The target was a winged helix-turn-helix transcriptional regulator from an unclassified Mesorhizobium.

Target sequence: MLPCRICGRSTVVALAEEDRSEKLPSYAASAAGLLAAMGNEKRLLSLFIMAKGEIRVRDLAFRVGLSQPALSQHLVMLRKFDLVAKRRERNTTFYSCTDRALKLIQLLERWVENDMLSDLNP

Starting nanobody, numbered sequentially along its chain: EVQLVESGGGLVQAGGSLRLSCAASGSIEFVLLTGWYRQAPGKQRVVVASISFLDRPNYSNSVKGRFTISRDNAKNTVYLQMNSLKPEDTAVYYCWLRLLFSPPYWGQGTQVTVSS

Modelled complex:
């Protein structure tokens, strides 16, 4: 029995399963990576702050309660998924949300709107 | 824990104006959704207005064009400007807000009475 390359399950018919596509696991892995980048309290808080406007790294670190090195590690993760944009001006680095991040925040707002309607009509 | 205190209600003649305030005991900067509902005696609660984190307002059809919701994060306060008031607007007005990932918080309410 050979384990499945994706899930570790046995492959029952090797020839009939030669067209096992890596595309489905690849899409799931990419989506999971994006959700994981957002699935941290400090990163999500940082995105919400940056959605209100461009901010200096120093000020963002203060606002979320992190050291600048710790915030920088989070910002690297957010940049990997195109959630933040960086702009440098002399000795100052600024960060802001990308369009992708704003669209994700808007999706969260719509979900909460639906929940609030349920809360008002118990 | 966030506490909400409404103010600005009272008695006003039809056609008049009132401004309701909802002061929060903590920061409202990360409030995902906040707004107002009202309840007249013997009636069900109805949503009046809301404003999202990205400052997108929504209004019920009965108040569009007459009411304006806003917020001031520096003062931790949500406002409802009510113009062209009608007797049908008579109700207890409650503010509410929902922080990121927490259940909603509710105010105690403020009475608005619009006389003919």
């Amino acid at each position: 029995m050979l384990p499945c390359r994706i899930c570790g399950r046995s492959t029952v018919v090797a020839l009939a399963e030669e067209d096992r596509s890596e595309k489905l696991p690849s899409y799931a892995a990419s989506a999971a990576g994006l959700l994981a980048a957002m699935g941290n309290e400090k990163r999500l808080l940082s995105l919400f702050i940056m959605a209100k406007g461009e901010i200096r790294v120093r000020d963002l670190a203060f606002r979320v309660g992190l050291s600048q090195p710790a915030l920088s590690q989070h910002l690297v993760m957010l940049r990997k998924f195109d959630l933040v944009a960086k702009r440098r001006e002399r000795n100052t680095t600024f960060y802001s949300c990308t369009d992708r991040a704003l669209k994700l925040i808007q999706l969260l707002e719509r979900w909460v709107e639906n929940d609030m309607l349920s809360d008002l009509n118990p | 824990e966030v506490q909400l205190v409404e103010s600005g209600g009272g008695l006003v003649q039809a056609g008049g104006s009132l401004r309701l305030s909802c002061a929060a005991s903590g920061s409202i900067e990360f409030v995902l959704l906040t707004g107002w509902y009202r309840q007249a005696p013997g009636k069900q609660r109805v949503v009046v207005a809301s404003i999202s984190f990205l400052d997108r307002p929504n209004y019920s059809n009965s108040v569009k064009g007459r009411f304006t919701i806003s917020r001031d994060n520096a003062k931790n306060t949500v406002y409802l400007q009510m113009n062209s008031l009608k007797p049908e607007d008579t109700a207890v007005y409650y503010c509410w807000l929902r922080l990121l990932f927490s259940p909603p918080y509710w105010g105690q309410g403020t009475q608005v009475t619009v006389s003919s």

All structures and binding outcomes here were computed from models of the complex, not measured.

The first step changed L to Q at position 32 in CDR1 and R to L at position 56 in CDR2. L32 had rested against the target's F48 and V112, and R56 had formed a salt bridge with its E113. The pair was expected to weaken binding greatly. No reliable pose emerged, so neither edit could be singled out, though each discarded a natural chemical match.

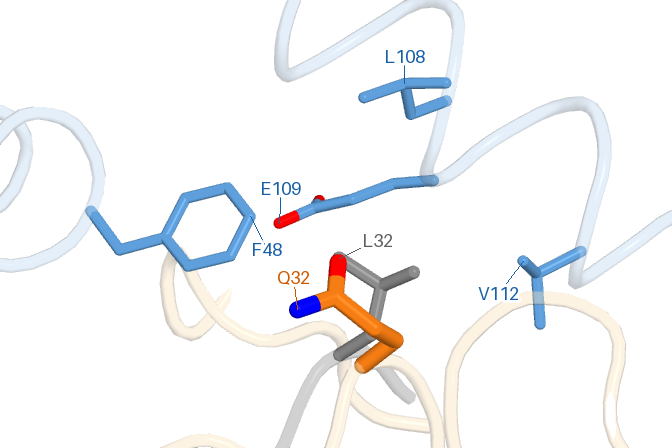
L to Q at position 32 near target F48 and V112, with the old side chain gray, the new one orange and target residues blue. Throughout, dashed lines are the polar contacts of just the one model drawn; only those that persist from model to model count as bonds in the text.

Next came L to V at position 54 in CDR2. The leucine had lain against target I105, Q106 and E109, its backbone hydrogen-bonded to E109. The prediction made this a losing edit. The binder could not be placed with confidence; the shorter, β-branched valine may have lacked the necessary reach.

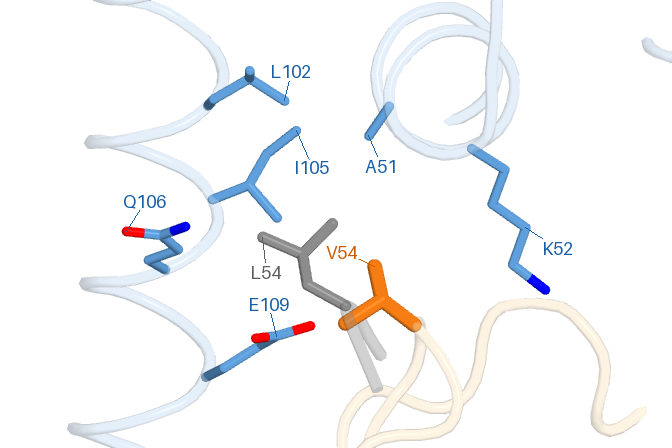
L to V at position 54, near target I105, Q106 and E109.

Another step combined L to P at position 54 with D to S at position 55, whose aspartate had paired with target K52. This binder was predicted to bind far more weakly than the current lead, still the starting design. Its pose was uncertain, but proline has no backbone NH to offer E109, and serine has no charge to match K52.

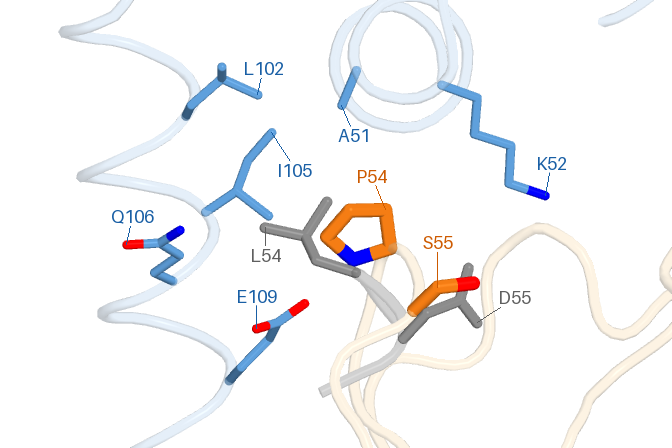
L to P at position 54 and D to S at position 55, near target K52, I105 and E109.

CDR2 then received S to A at position 52, F to W at position 53 and N to T at position 58. S52 had hydrogen-bonded to target E109, F53 had sat against target F48 and K52, and N58 had grazed E113. The modelled binder outperformed the current lead and replaced it. A52 still touched E109, W53 added a hydrogen bond to the backbone of F48, and T58 bonded to E113. The new bonds plausibly helped, though the credit could not be divided.

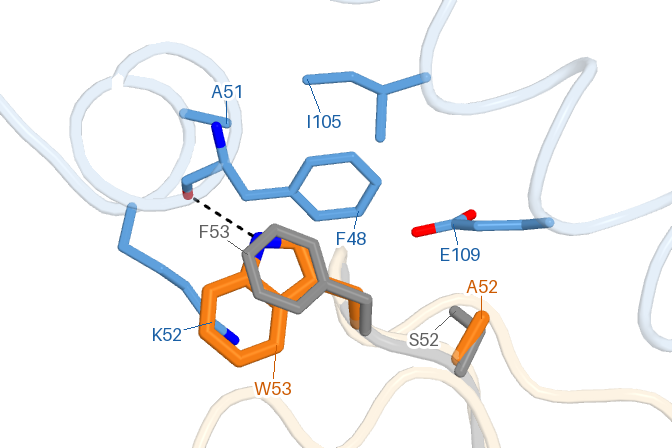
F to W at position 53 and S to A at position 52, near target F48, K52 and E109.

The following edit was W to H at position 53, where the indole had packed against target F48 and K52. It was expected to weaken binding. Histidine kept the same partners and the bond to the F48 backbone, which suggested that the larger ring's surface mattered too.

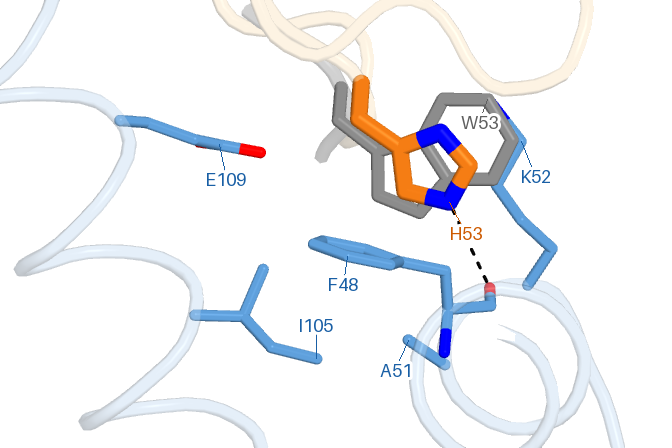
W to H at position 53, near target F48, K52 and E109.

W to H at position 53 was then joined by L to S at position 33 in CDR1 and A to T at position 52. L33 had covered target V112 and E113, while A52 had touched E109. In the models, the combination was a heavy loser. S33 scarcely reached V112, the binder's L54 lost its hold on I105 and its bond to E109, and its R56 parted from E113. Shrinking both 33 and 53 probably left the interface underfilled.

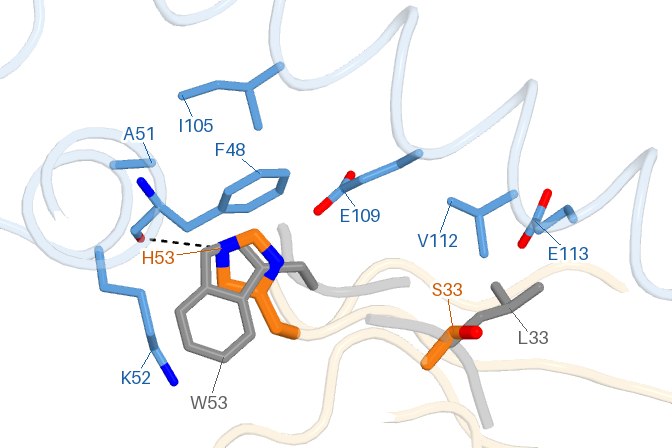
W to H at position 53 and L to S at position 33, near target F48, E109, V112 and E113.

In CDR3, a step changed L to E at position 100, which had leaned on target F48. Computed binding was far weaker than the current lead's. The glutamate found no lasting partner, presumably because a charged group favors water over an aromatic, nonpolar patch.

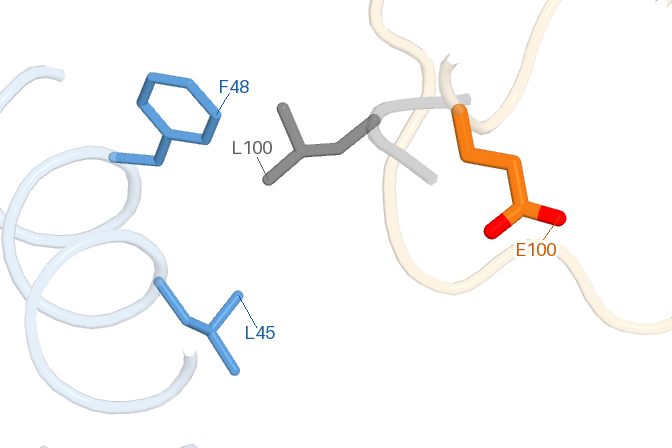
L to E at position 100, near target L45 and F48.

L to S at position 33 and A to T at position 52 were next tried with W53 retained, altering the residues that met target V112, E113 and E109. This design underperformed the current lead in prediction. T52 hydrogen-bonded to E109, but S33 only brushed V112, and the backbone bonds from binder positions 53 and 54 to E109 disappeared. The loss was milder than with H53, again pointing to the indole's value.

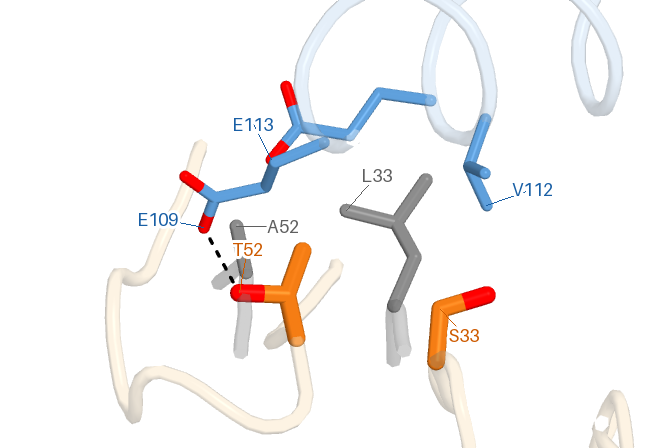
A to T at position 52 and L to S at position 33, near target E109, V112 and E113.

A step in CDR1 changed E to T at position 29. The glutamate had paired with target R63 in the starting design but had no steady partner in the current lead. The edit was expected to leave binding about as it was, and was not kept. Threonine likewise stayed clear of the target.

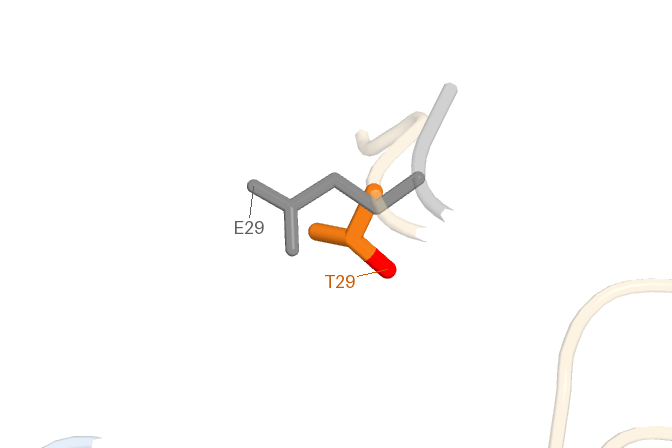
E to T at position 29, with no target residue close enough to draw.

The next step brought L to M at position 32, L to I at position 54 and R to K at position 56. L32 had touched target F48 and V112, and L54 had touched A51, I105 and E109. R56 had paired with E113 while lying against the like-charged R110. The prediction counted the set a large loss. M32 reached additionally to L108 and E109, but I54 lost A51, K56 held nothing consistently, and the binder's T58 lost its bond to E113. Even conservative replacements apparently disturbed the fit of CDR2.

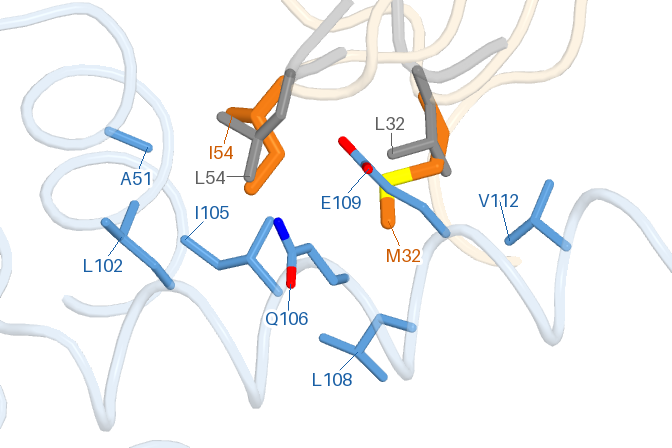
L to I at position 54 and L to M at position 32, near target A51, I105, L108 and V112.

L to R at position 33 then replaced the leucine lying over target V112 and E113. The binder was predicted to bind more weakly than the current lead. R33 formed a salt bridge with E113 and bonded to the E109 backbone, yet the V112 contact and the bond from binder T58 to E113 were lost. As with serine, polar character seemed a poor substitute for nonpolar cover.

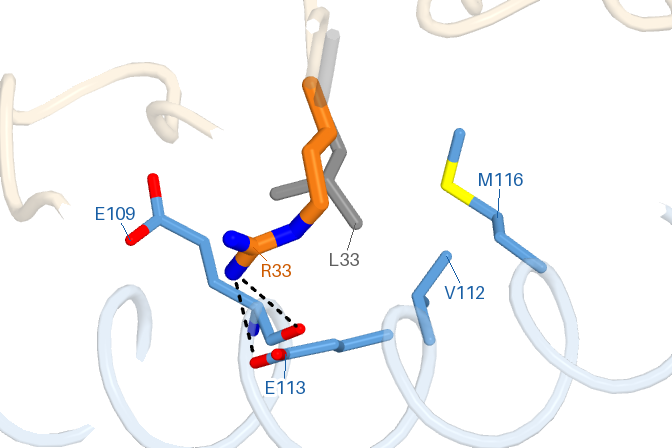
L to R at position 33, near target E109, V112 and E113.

Another step changed L to F at position 32, S to G at position 50 in CDR2 and F to L at position 101 in CDR3. L32 had met target F48 and V112, S50 had bonded to E113, and F101 had rested on E41 and L45. The modelled design fell short of the current lead. F32 spread onto L108 and E109, but G50 made no stable contact and L101 lost L45. Those losses may have outweighed the extra packing, or F32 may have crowded its site.

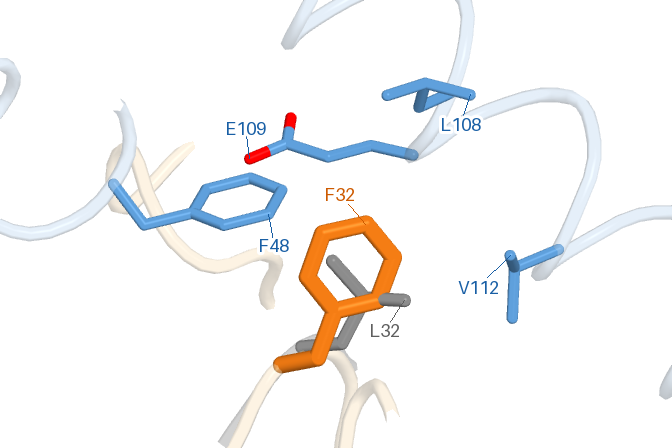
L to F at position 32, near target F48, L108, E109 and V112.

Then came F to L at position 30 in CDR1, where the ring had lain on target L45 and I49. The edit was expected to improve binding, and the design became the current lead. L30 kept L45 and exchanged I49 for F48. A smaller, flexible side chain that remained hydrophobic probably settled better into this patch.

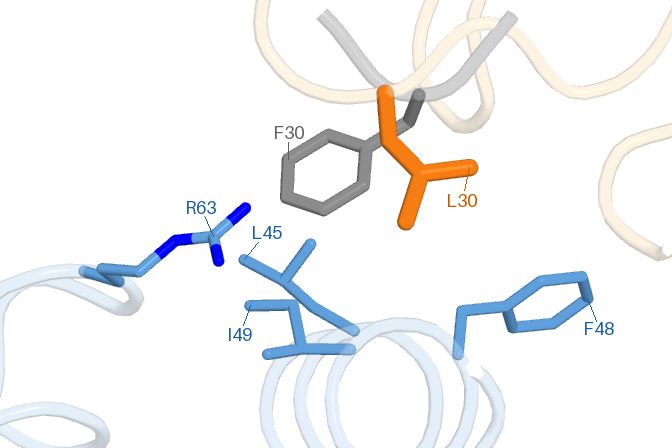
F to L at position 30, near target L45, F48 and I49.

The following step combined L to T at position 30, W to Y at position 96 in CDR3 and F to N at position 101. These residues had touched, respectively, target L45 and F48, M116, and E41 and L45. By prediction, the trio lost badly. Y96 still met M116, but T30 retained only F48 and N101 lost steady contact. Uncovering L45 from both loops was a likely cause.

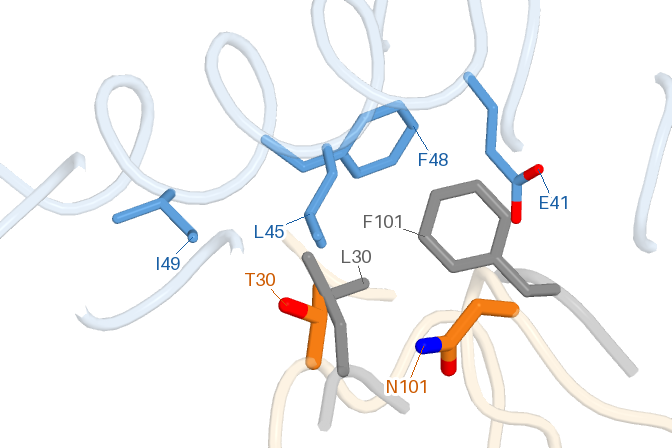
L to T at position 30 and F to N at position 101, near target E41, L45 and F48.

A to T at position 52 was next paired with R to L at position 98 in CDR3. A52 had touched target E109, and R98 had only skimmed V112, M116 and D119. Computed binding was stronger than the current lead's, and both edits were carried forward. T52 hydrogen-bonded to E109, while L98 just grazed V112. The bond may have helped now that L33 was present, as may removing a charge beside nonpolar residues, but neither edit was tested alone.

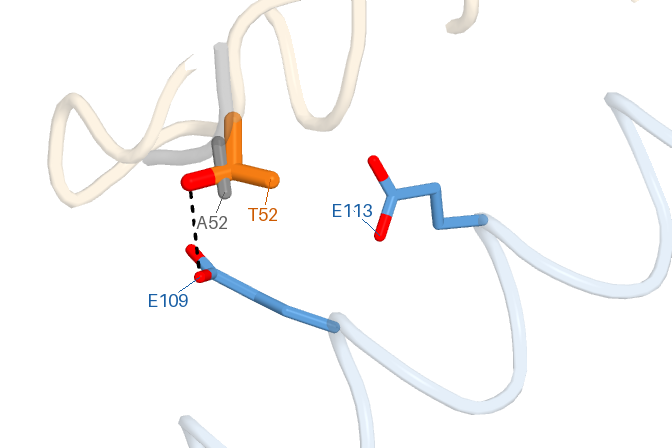
A to T at position 52, near target E109 and E113.

On this background came L to S at position 33 and W to H at position 53. L33 had covered target E113 and M116, and W53 had lain on F48 and K52. The resulting binder was predicted to underperform the current lead. S33 bonded to E113 and H53 to E109, but position 33 no longer reached M116. New hydrogen bonds apparently could not repay the lost bulk.

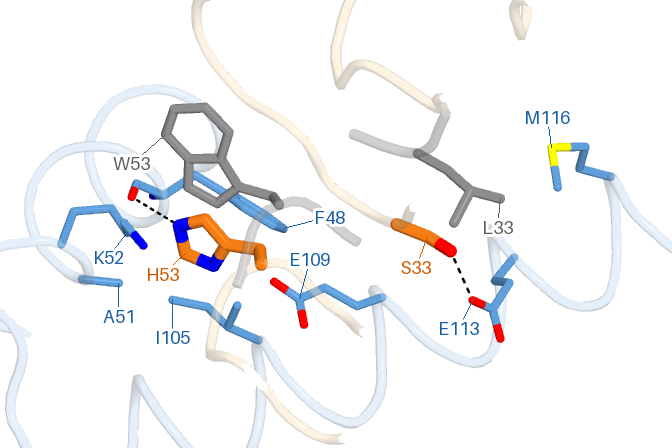
W to H at position 53 and L to S at position 33, near target F48, E109, E113 and M116.

E to T at position 29 was tried again, the glutamate now lightly touching target L45. Binding was expected to remain about the same, and the edit was set aside. T29 made no persistent contact, consistent with a peripheral position.

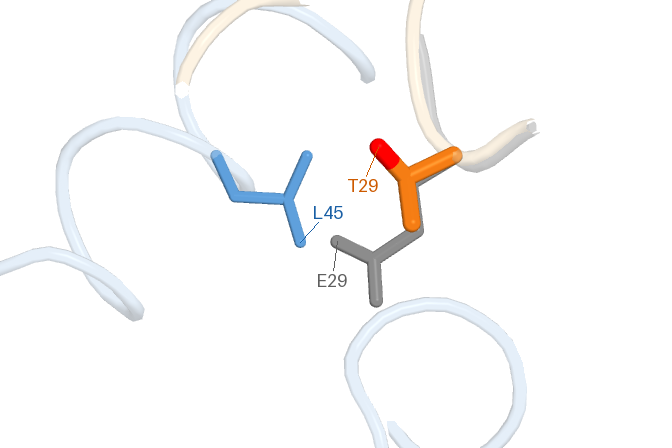
E to T at position 29, near target L45.

A further step changed T to H at position 58, whose hydroxyl had bonded to target E113. The models rated it roughly neutral, and the current lead stood. H58 gave up that bond and rested on L117, perhaps an even exchange.

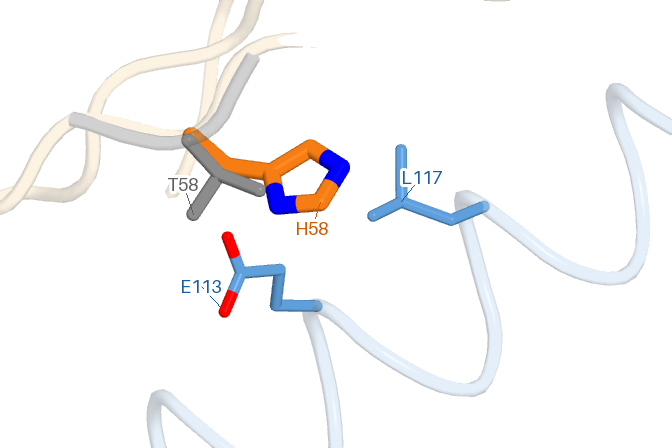
T to H at position 58, near target E113 and L117.

The best design carried F to L at position 30, S to T at position 52, F to W at position 53, N to T at position 58 and R to L at position 98. Its interface was modelled with confidence, and it was predicted to bind far better than the start.

Final sequence: EVQLVESGGGLVQAGGSLRLSCAASGSIELVLLTGWYRQAPGKQRVVVASITWLDRPTYSNSVKGRFTISRDNAKNTVYLQMNSLKPEDTAVYYCWLLLLFSPPYWGQGTQVTVSS

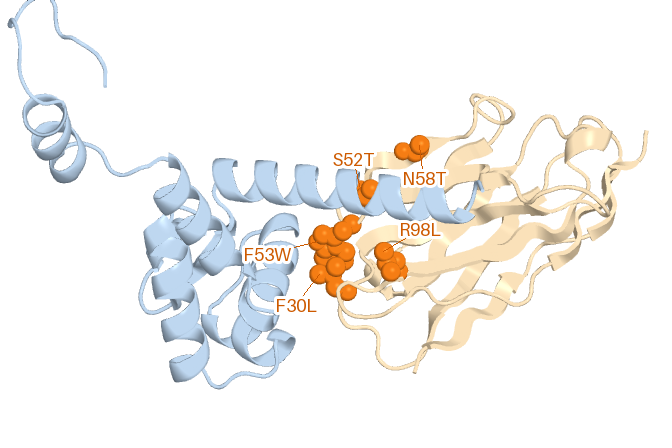
The whole final complex, with the target pale blue, the binder pale orange and side chains that differ from the start as orange spheres.

For this target, the predictions favored hydrophobic cover over the helical patch at L45 and F48, supplied by the binder's L30, L32, L100 and F101, with leucine preferred to phenylalanine at 30. They favored a large aromatic ring at binder position 53, against target F48 and K52, and leucines at 33 and 54 along the helix running from I105 to M116. Farther along, the binder's V47, W96, P104 and W106 covered target M116, L117 and L120, although their individual contributions were not isolated.

The favored polar contacts came mainly from CDR2: the hydroxyl of T52 and the backbone at 53 and 54 met target E109, S50, R56 and T58 met E113, and D55 met K52. Binder positions 29 and 58 tolerated the replacements tried on their own. The predictions argued against charge at 33 or 100, a smaller ring at 53, β-branching or proline at 54, and giving up nonpolar packing merely to gain a hydrogen bond or salt bridge.